The target is a DUF3850 domain-containing protein.

Target sequence: MNLIDKLGGYDVVKAKSESDILYGEKIYLKRALLEYRRQNEIYEIGDLVVFKEEYSKDSVIHKIDSLRAGTKCLRHATDEEIEKGG

Starting minibinder sequence: NLSEEEIANLPGDEFLDAIADAMIKEYNEMSPEERKKADADMKNFLKLMELEPDKFVVFSEKMVEKMDKSKLKNSKMKKVVKEAIKEFDAKQ

Backbone model:
């Protein structure tokens, strides 16, 4: 059972991350929320993504600015890609 | 001086190290009144981190080590962290 589930679910933890808590705790929870999104293929505006291999040969990192077109062609960028592409 | 987004994307142990640095920097910039709330908030955060025991151990040790090397060596924050470690160890 991951941390998000233990704390009452994604929306509960997201609300807590936006509340009046320590800055370091906000970042800690935002990382846990990101890991949950990566594992469950959930996407939010601001997430770092790349096009899936079947749609693009390039692993150019994009930041989501709109969800209107859907996320079918996307996957989350990995930590390694973000570090190297930075 | 990493941004919030940059810290959130750090891998594993580097992430916990950056969180500890950020919390110490934040605490150093606080008034005595703000520190009272921060001490209580840290206690609650450490209880949350006990849900991830491996991360709790790494983070709490980094916090003590960093505070011992700073002007926070005798701070209430250090006492909060050390008491949390003691309580955690007693449950194992």
């Amino acid at each position: 059972m991951n941390l998000i589930d233990k704390l009452g679910g994604y929306d509960v933890v997201k609300a807590k991350s936006e509340s009046d808590i320590l800055y370091g705790e906000k970042i800690y929870l935002k990382r846990a929320l990101l890991e949950y999104r990566r594992q469950n293929e959930i996407y939010e505006i601001g997430d770092l993504v790349v096009f899936k291999e079947e749609y693009s040969k390039d692993s150019v990192i994009h930041k989501i600015d709109s969800l209107r077109a859907g996320t079918k062609c996307l996957r989350h960028a990995t930590d390694e890609e973000i570090e190297k592409g930075g | 001086n990493l941004s919030e987004e940059e810290i959130a994307n750090l891998p594993g142990d580097e992430f916990l190290d950056a969180i500890a640095d950020a919390m110490i920097k934040e605490y150093n910039e606080m008034s005595p009144e703000e520190r009272k709330k921060a001490d209580a908030d840290m206690k609650n955060f450490l209880k949350l981190m006990e849900l991830e025991p491996d991360k709790f151990v790494v983070f709490s040790e980094k916090m003590v080590e960093k505070m011992d090397k700073s002007k926070l060596k005798n701070s209430k924050m250090k006492k909060v962290v050390k008491e949390a470690i003691k309580e955690f160890d007693a449950k194992q």

All structures and binding changes described here are a model's predictions, not laboratory measurements.

The first trial is F45Y, in helix 3 of the binder, where Phe45 rests against the target's Glu25 and Tyr28. The mutant is predicted to bind more weakly, so the starting design remains the incumbent, the best design so far and the one on which each new mutation is made. Tyr45 keeps both neighbours and reaches target Gly24, but binder Glu26 loses its hydrogen bond to the backbone of target Tyr23. A buried hydroxyl needs room and a polar partner, and accommodating this one may disturb the nearby fit.

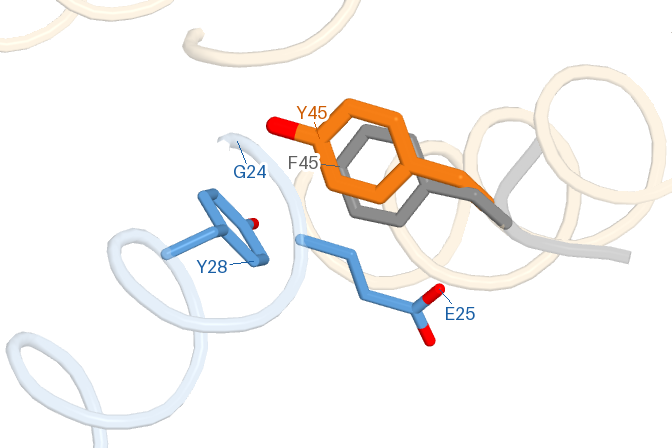
F45Y is shown with the old side chain in gray, the new one in orange, and target Gly24, Glu25 and Tyr28 in blue. In every panel, a dashed line is a polar contact in that particular model; a bond that most other predictions lack is treated as absent in the text.

Trial 2, I19W, enlarges a helix 2 residue that lies against target Gly24 and Ile27. The predicted effect is negative. Trp19 keeps those contacts, hydrogen bonds to the Gly24 backbone and reaches target Tyr28, while the binder's Phe15 and Leu16 both lose touch with that tyrosine. The indole probably gains its contacts by displacing its neighbours, a reminder to look beyond the mutated residue.

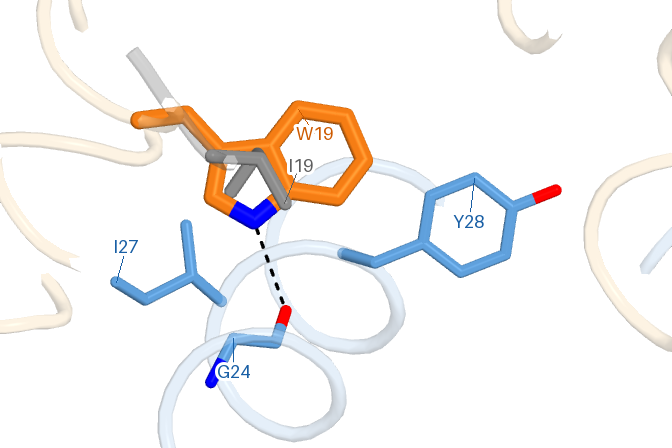
I19W is shown with target Gly24, Ile27 and Tyr28.

In trial 3, A38L replaces a helix 3 alanine that only grazes Leu22, on a target loop. Predicted binding is about the same, and the mutation is not kept. Leu38 does settle against Leu22, but the binder's Met23, Asp41 and Met42 already touch that side chain, so there may be little left to gain by covering it further.

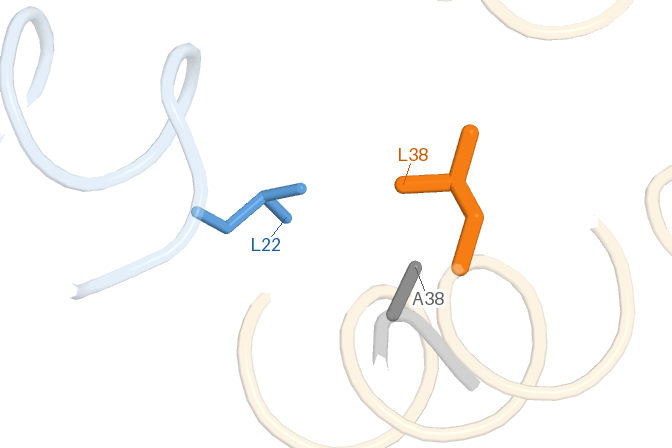
A38L appears beside target Leu22.

Trial 4 is E5L, in helix 1, where Glu5 forms a salt bridge with target Lys63. By the model, the mutant is about as likely to bind as the incumbent. Leu5 finds no lasting contact with the target, so the bridge is lost with no evident penalty. Exposed salt bridges often contribute little because water competes for both charges, and that may be the case here.

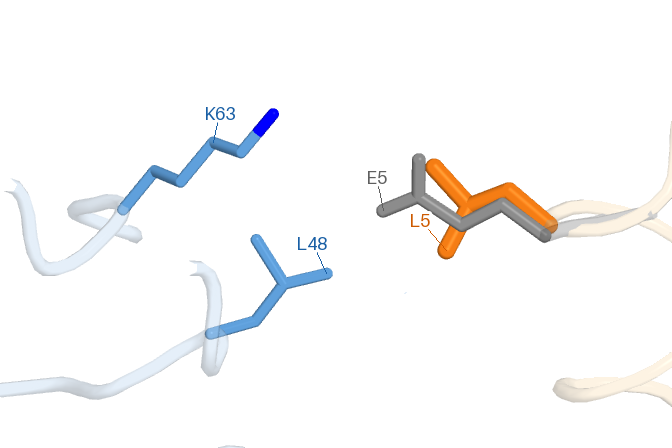
E5L is drawn with target Leu48 and Lys63.

Trial 5, M49W, changes a helix 3 methionine that leans on target Tyr28. This design is far less likely to bind, by the model. Trp49 still touches Tyr28, but binder Leu16 loses that ring, binder Met23 loses target Glu25, and binder Leu48 loses target Leu3. As with I19W, a large, rigid side chain beside Tyr28 seems to crowd a region that is already filled.

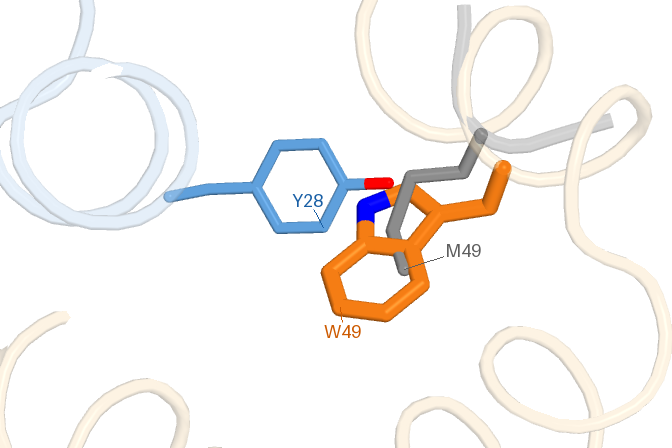
M49W is shown next to target Tyr28.

Trial 6 makes the mutation E52Y in the loop after helix 3. Glu52 touches target Leu3 and forms a hydrogen bond with target Tyr28. The predicted effect is strongly negative. Tyr52 stays against Leu3 and bonds to its backbone, but the hydrogen bond to Tyr28 is gone, as are the contacts of binder Leu16 with Tyr28 and binder Leu48 with Leu3. A carboxylate is a good acceptor for a tyrosine hydroxyl, and losing it while adding a bulky ring plausibly unsettles the whole patch.

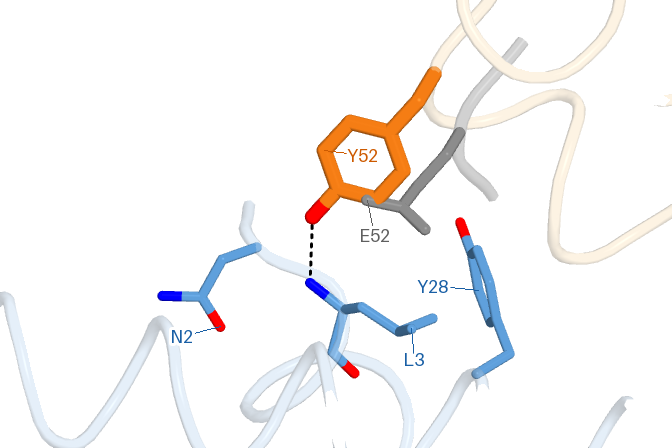
E52Y is shown with target Asn2, Leu3 and Tyr28.

Trial 7, E4Q, removes a charge from helix 1. Glu4 lies along target Tyr23, Ile27 and Lys30, and forms a salt bridge with the lysine. The model sees essentially no change in binding. Gln4 gives up the bridge but keeps the same neighbours, which suggests that the charge here is dispensable.

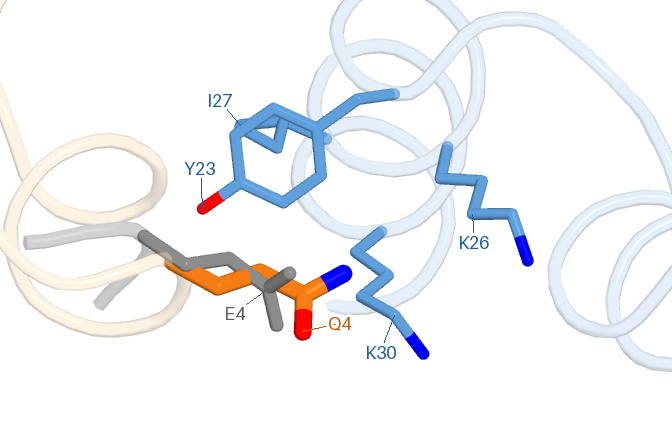
E4Q appears among target Tyr23, Lys26, Ile27 and Lys30.

Trial 8, E4F, puts an aromatic ring in place of that same glutamate beside target Tyr23, Ile27 and Lys30. The predicted effect is neutral. Phe4 leaves Tyr23 and spreads over target Ile27, Lys30, Arg31 and Leu34. Elsewhere, new hydrogen bonds form with target Tyr23 and Gly24, while the losses include the bridge from binder Glu5 to target Lys63. Gains and losses may simply cancel at this tolerant position.

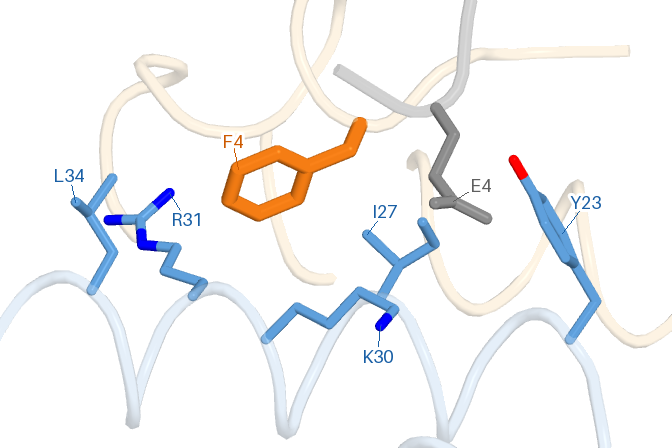
E4F is drawn with target Tyr23, Ile27, Lys30, Arg31 and Leu34.

In trial 9, E5I gives the binder a branched hydrophobic residue in place of the glutamate that pairs with target Lys63. The mutant is predicted to bind about as tightly as the incumbent. Ile5 only brushes Lys63, and the other contacts hold. Taken with E5L, this implies that position 5 contributes little, whether charged or aliphatic.

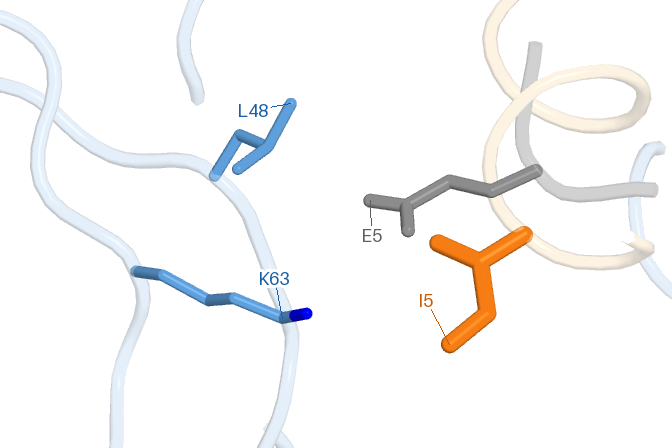
E5I is shown with target Leu48 and Lys63.

Trial 10, I7L, moves the branch point of a helix 1 side chain that touches target Ile27. Predicted binding hardly moves. Leu7 keeps Ile27 and adds target Tyr23, while binder Glu26 no longer rests against that tyrosine. Either isomer appears to supply enough hydrophobic surface for Ile27.

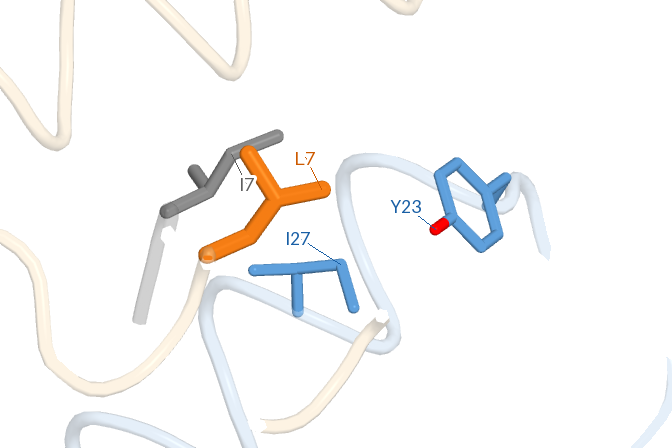
I7L appears beside target Tyr23 and Ile27.

Trial 11 is E52I, at the loop glutamate that touches target Leu3 and hydrogen bonds to target Tyr28. By the model, this mutant is less likely to bind. Ile52 retains Leu3 but has no polar group to offer Tyr28, and the binder's Glu26 and Lys37 also lose their hydrogen bonds to the target backbone. Both replacements at position 52 keep Leu3 and lose the bond to Tyr28, making that bond the likely common cause. Tyrosine's extra bulk may explain its larger penalty.

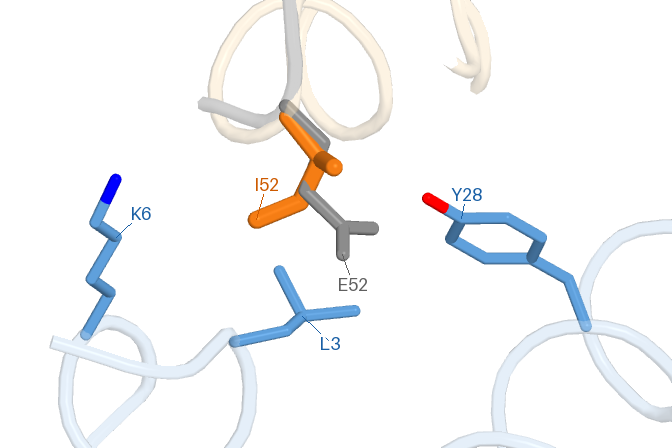
E52I is shown with target Leu3, Lys6 and Tyr28.

Trial 12, L48A, shortens the binder's Leu48, which extends from helix 3 to target Leu3, Leu7 and Tyr28. The design is predicted to bind more weakly. Ala48 scarcely reaches the two leucines and no longer meets Tyr28. The likely cost is a gap in a hydrophobic cluster, leaving nonpolar target surface poorly covered.

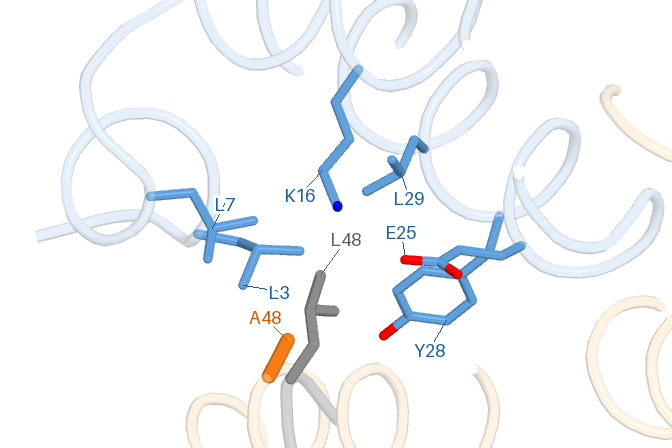
L48A is drawn with target residues including Leu3, Leu7 and Tyr28.

Trial 13, K37R, exchanges one positive residue for another in helix 3. Lys37 makes a salt bridge with target Asp20 and a hydrogen bond to its backbone. The mutant is neither more nor less likely to bind, by the model. Arg37 reproduces both interactions, which probably explains the tolerance, although binder Glu26 loses its hold on target Tyr23. Since the charge is conserved, the trial does not tell us whether it is required.

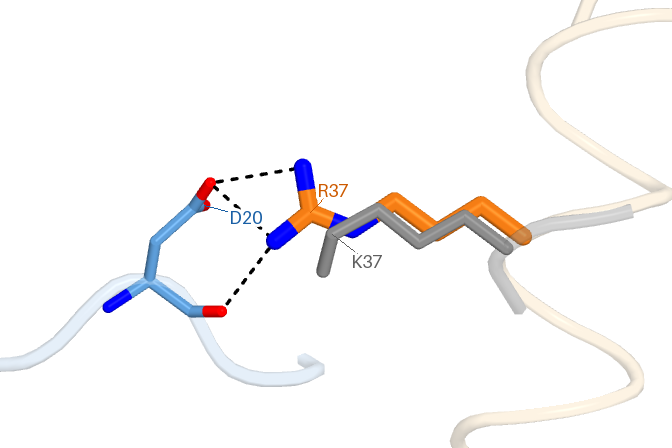
K37R is shown next to target Asp20.

In trial 14, M49L puts leucine in place of the helix 3 methionine against target Tyr28. The model finds no real difference in binding. Leu49 maintains the contact, though the neighbouring binder Leu48 slips off the ring. Comparison with M49W suggests that size is what matters here: a medium hydrophobic side chain fits, and tryptophan is too large.

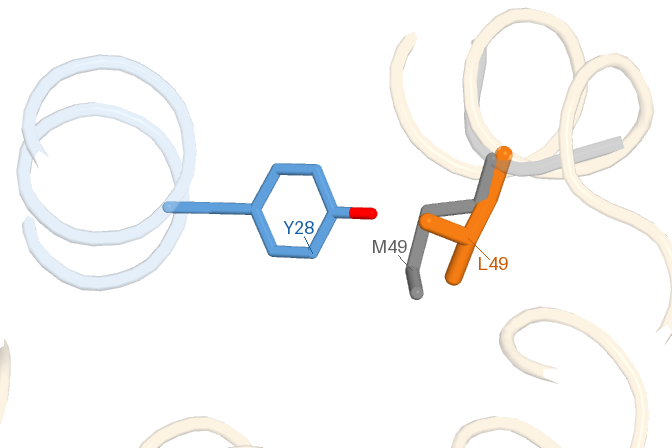
M49L appears beside target Tyr28.

Trial 15, N9Y, is still made on the starting design, whose Asn9 in helix 1 touches target Ile82. The mutant is predicted to bind more tightly and becomes the incumbent. Tyr9 keeps Ile82 and also reaches the target's Leu34 and Leu48, while binder Leu51 loses contact with target Leu7. A small polar amide is a poor match for a patch of leucines and isoleucine, and the broad aromatic ring probably helps by burying hydrophobic surface that the binder had left unused.

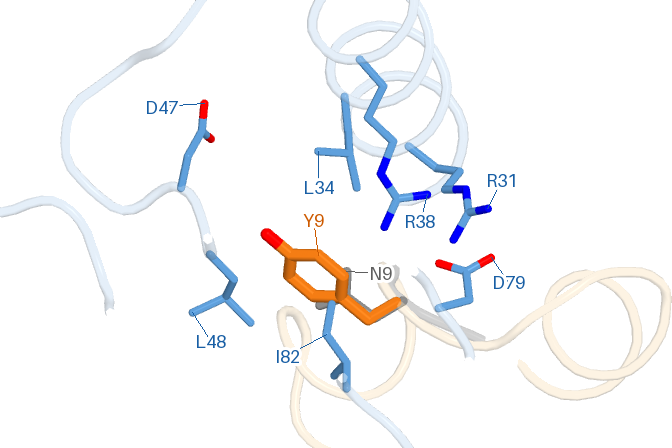
N9Y is shown with target residues including Leu34, Leu48 and Ile82.

Trial 16 adds A8L to the design carrying Tyr9. Ala8, in helix 1, engages the target through a hydrogen bond from its own backbone to Arg31. The predicted effect is positive, and the double mutant takes over as incumbent. Leu8 preserves the bond and lays its side chain against target Lys30 and Arg31, with no contact lost elsewhere. Lysine and arginine have long nonpolar stems beneath their charged tips, and covering those stems is the likely source of the gain.

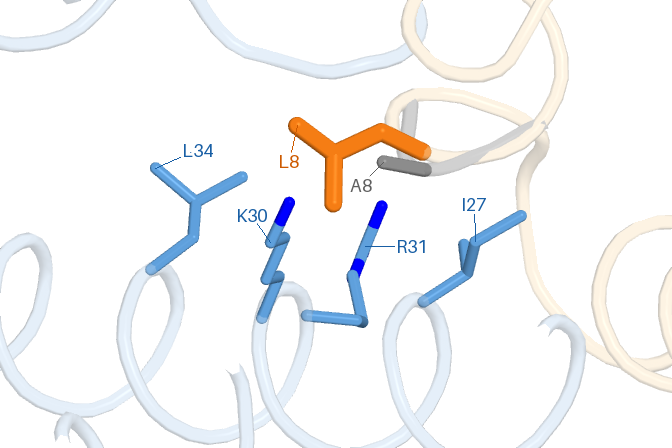
A8L is drawn with target Ile27, Lys30, Arg31 and Leu34.

Trial 17, L48I, alters the binder's helix 3 leucine, which in this incumbent touches target Leu3 and Leu7. Predicted binding stays about level, so the incumbent stands. Ile48 keeps Leu7 and loses Leu3. Set beside L48A, this suggests that the position needs hydrophobic bulk but is forgiving about its exact shape.

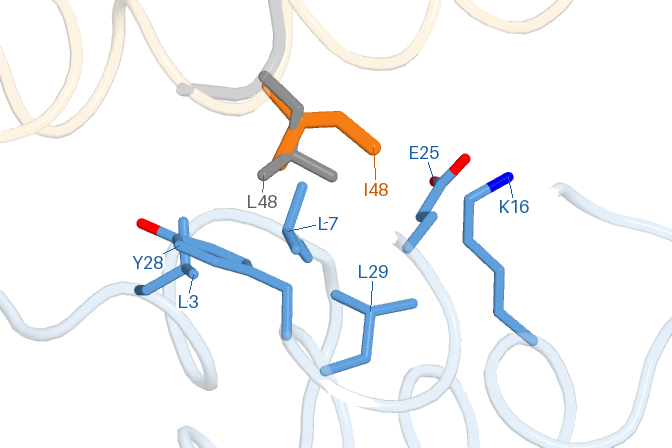
L48I appears with target residues including Leu3, Leu7 and Tyr28.

Trial 18, F15E, introduces a negative charge in helix 2, where Phe15 sits against target Ile27, Tyr28 and Arg31. The mutant is less likely to bind, by the model, and is set aside. Glu15 touches only Arg31, without forming a salt bridge, and binder Glu26 loses its hydrogen bond to the backbone of target Tyr23. Placing an acid near the arginine apparently cannot make up for taking the ring away from Ile27 and Tyr28.

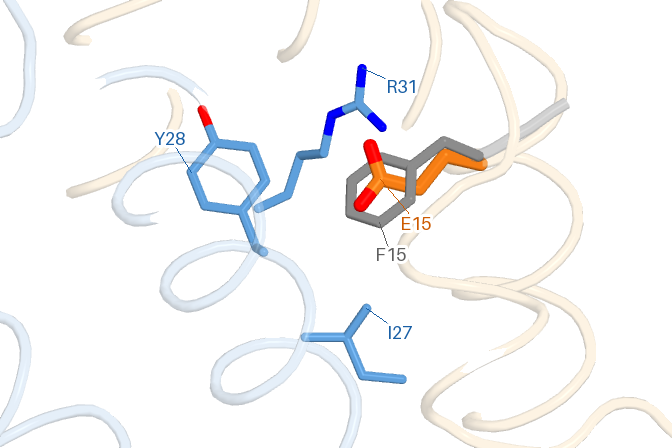
F15E is shown with target Ile27, Tyr28 and Arg31.

The best design overall is A8L/N9Y. By the model, it is far more likely to bind than the starting design, and its interface is predicted with confidence.

Final sequence: NLSEEEILYLPGDEFLDAIADAMIKEYNEMSPEERKKADADMKNFLKLMELEPDKFVVFSEKMVEKMDKSKLKNSKMKKVVKEAIKEFDAKQ

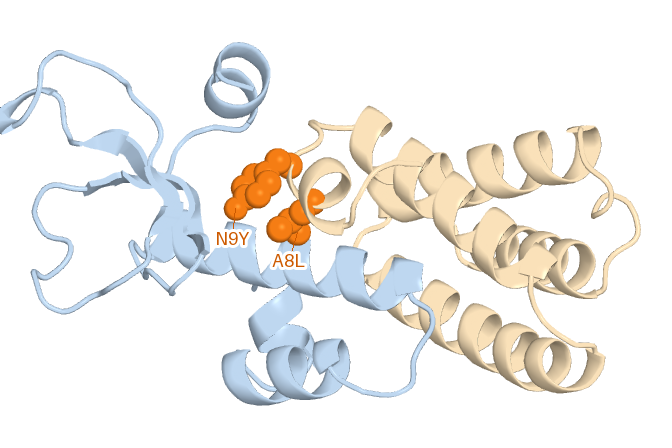
The whole final complex is shown with the target in pale blue, the binder in pale orange, and the A8L/N9Y side chains as orange spheres.

The predictions favor a binder that fits closely around the target helix running through Ile27, Tyr28 and Arg31. Around Tyr28, they prefer phenylalanine at binder positions 15 and 45, medium hydrophobic side chains at 19 and 49, and glutamate at 52 to accept a hydrogen bond. Binder position 48 does well with leucine or isoleucine against target Leu7. The gains come from extending the hydrophobic surface of helix 1, with leucine at 8 over the stems of target Lys30 and Arg31, and tyrosine at 9 against target Leu34, Leu48 and Ile82. Binder positions 4, 5, 7, 37 and 38 tolerate the substitutions tried, and the salt bridges at 4 and 5 each appear optional.

What the predictions disfavor is disturbing the binder residues around target Tyr28: tryptophan at 19 or 49, an added hydroxyl at 45, an acid at 15, a side chain as small as alanine at 48, or a replacement at 52 that gives up the hydrogen bond to that tyrosine.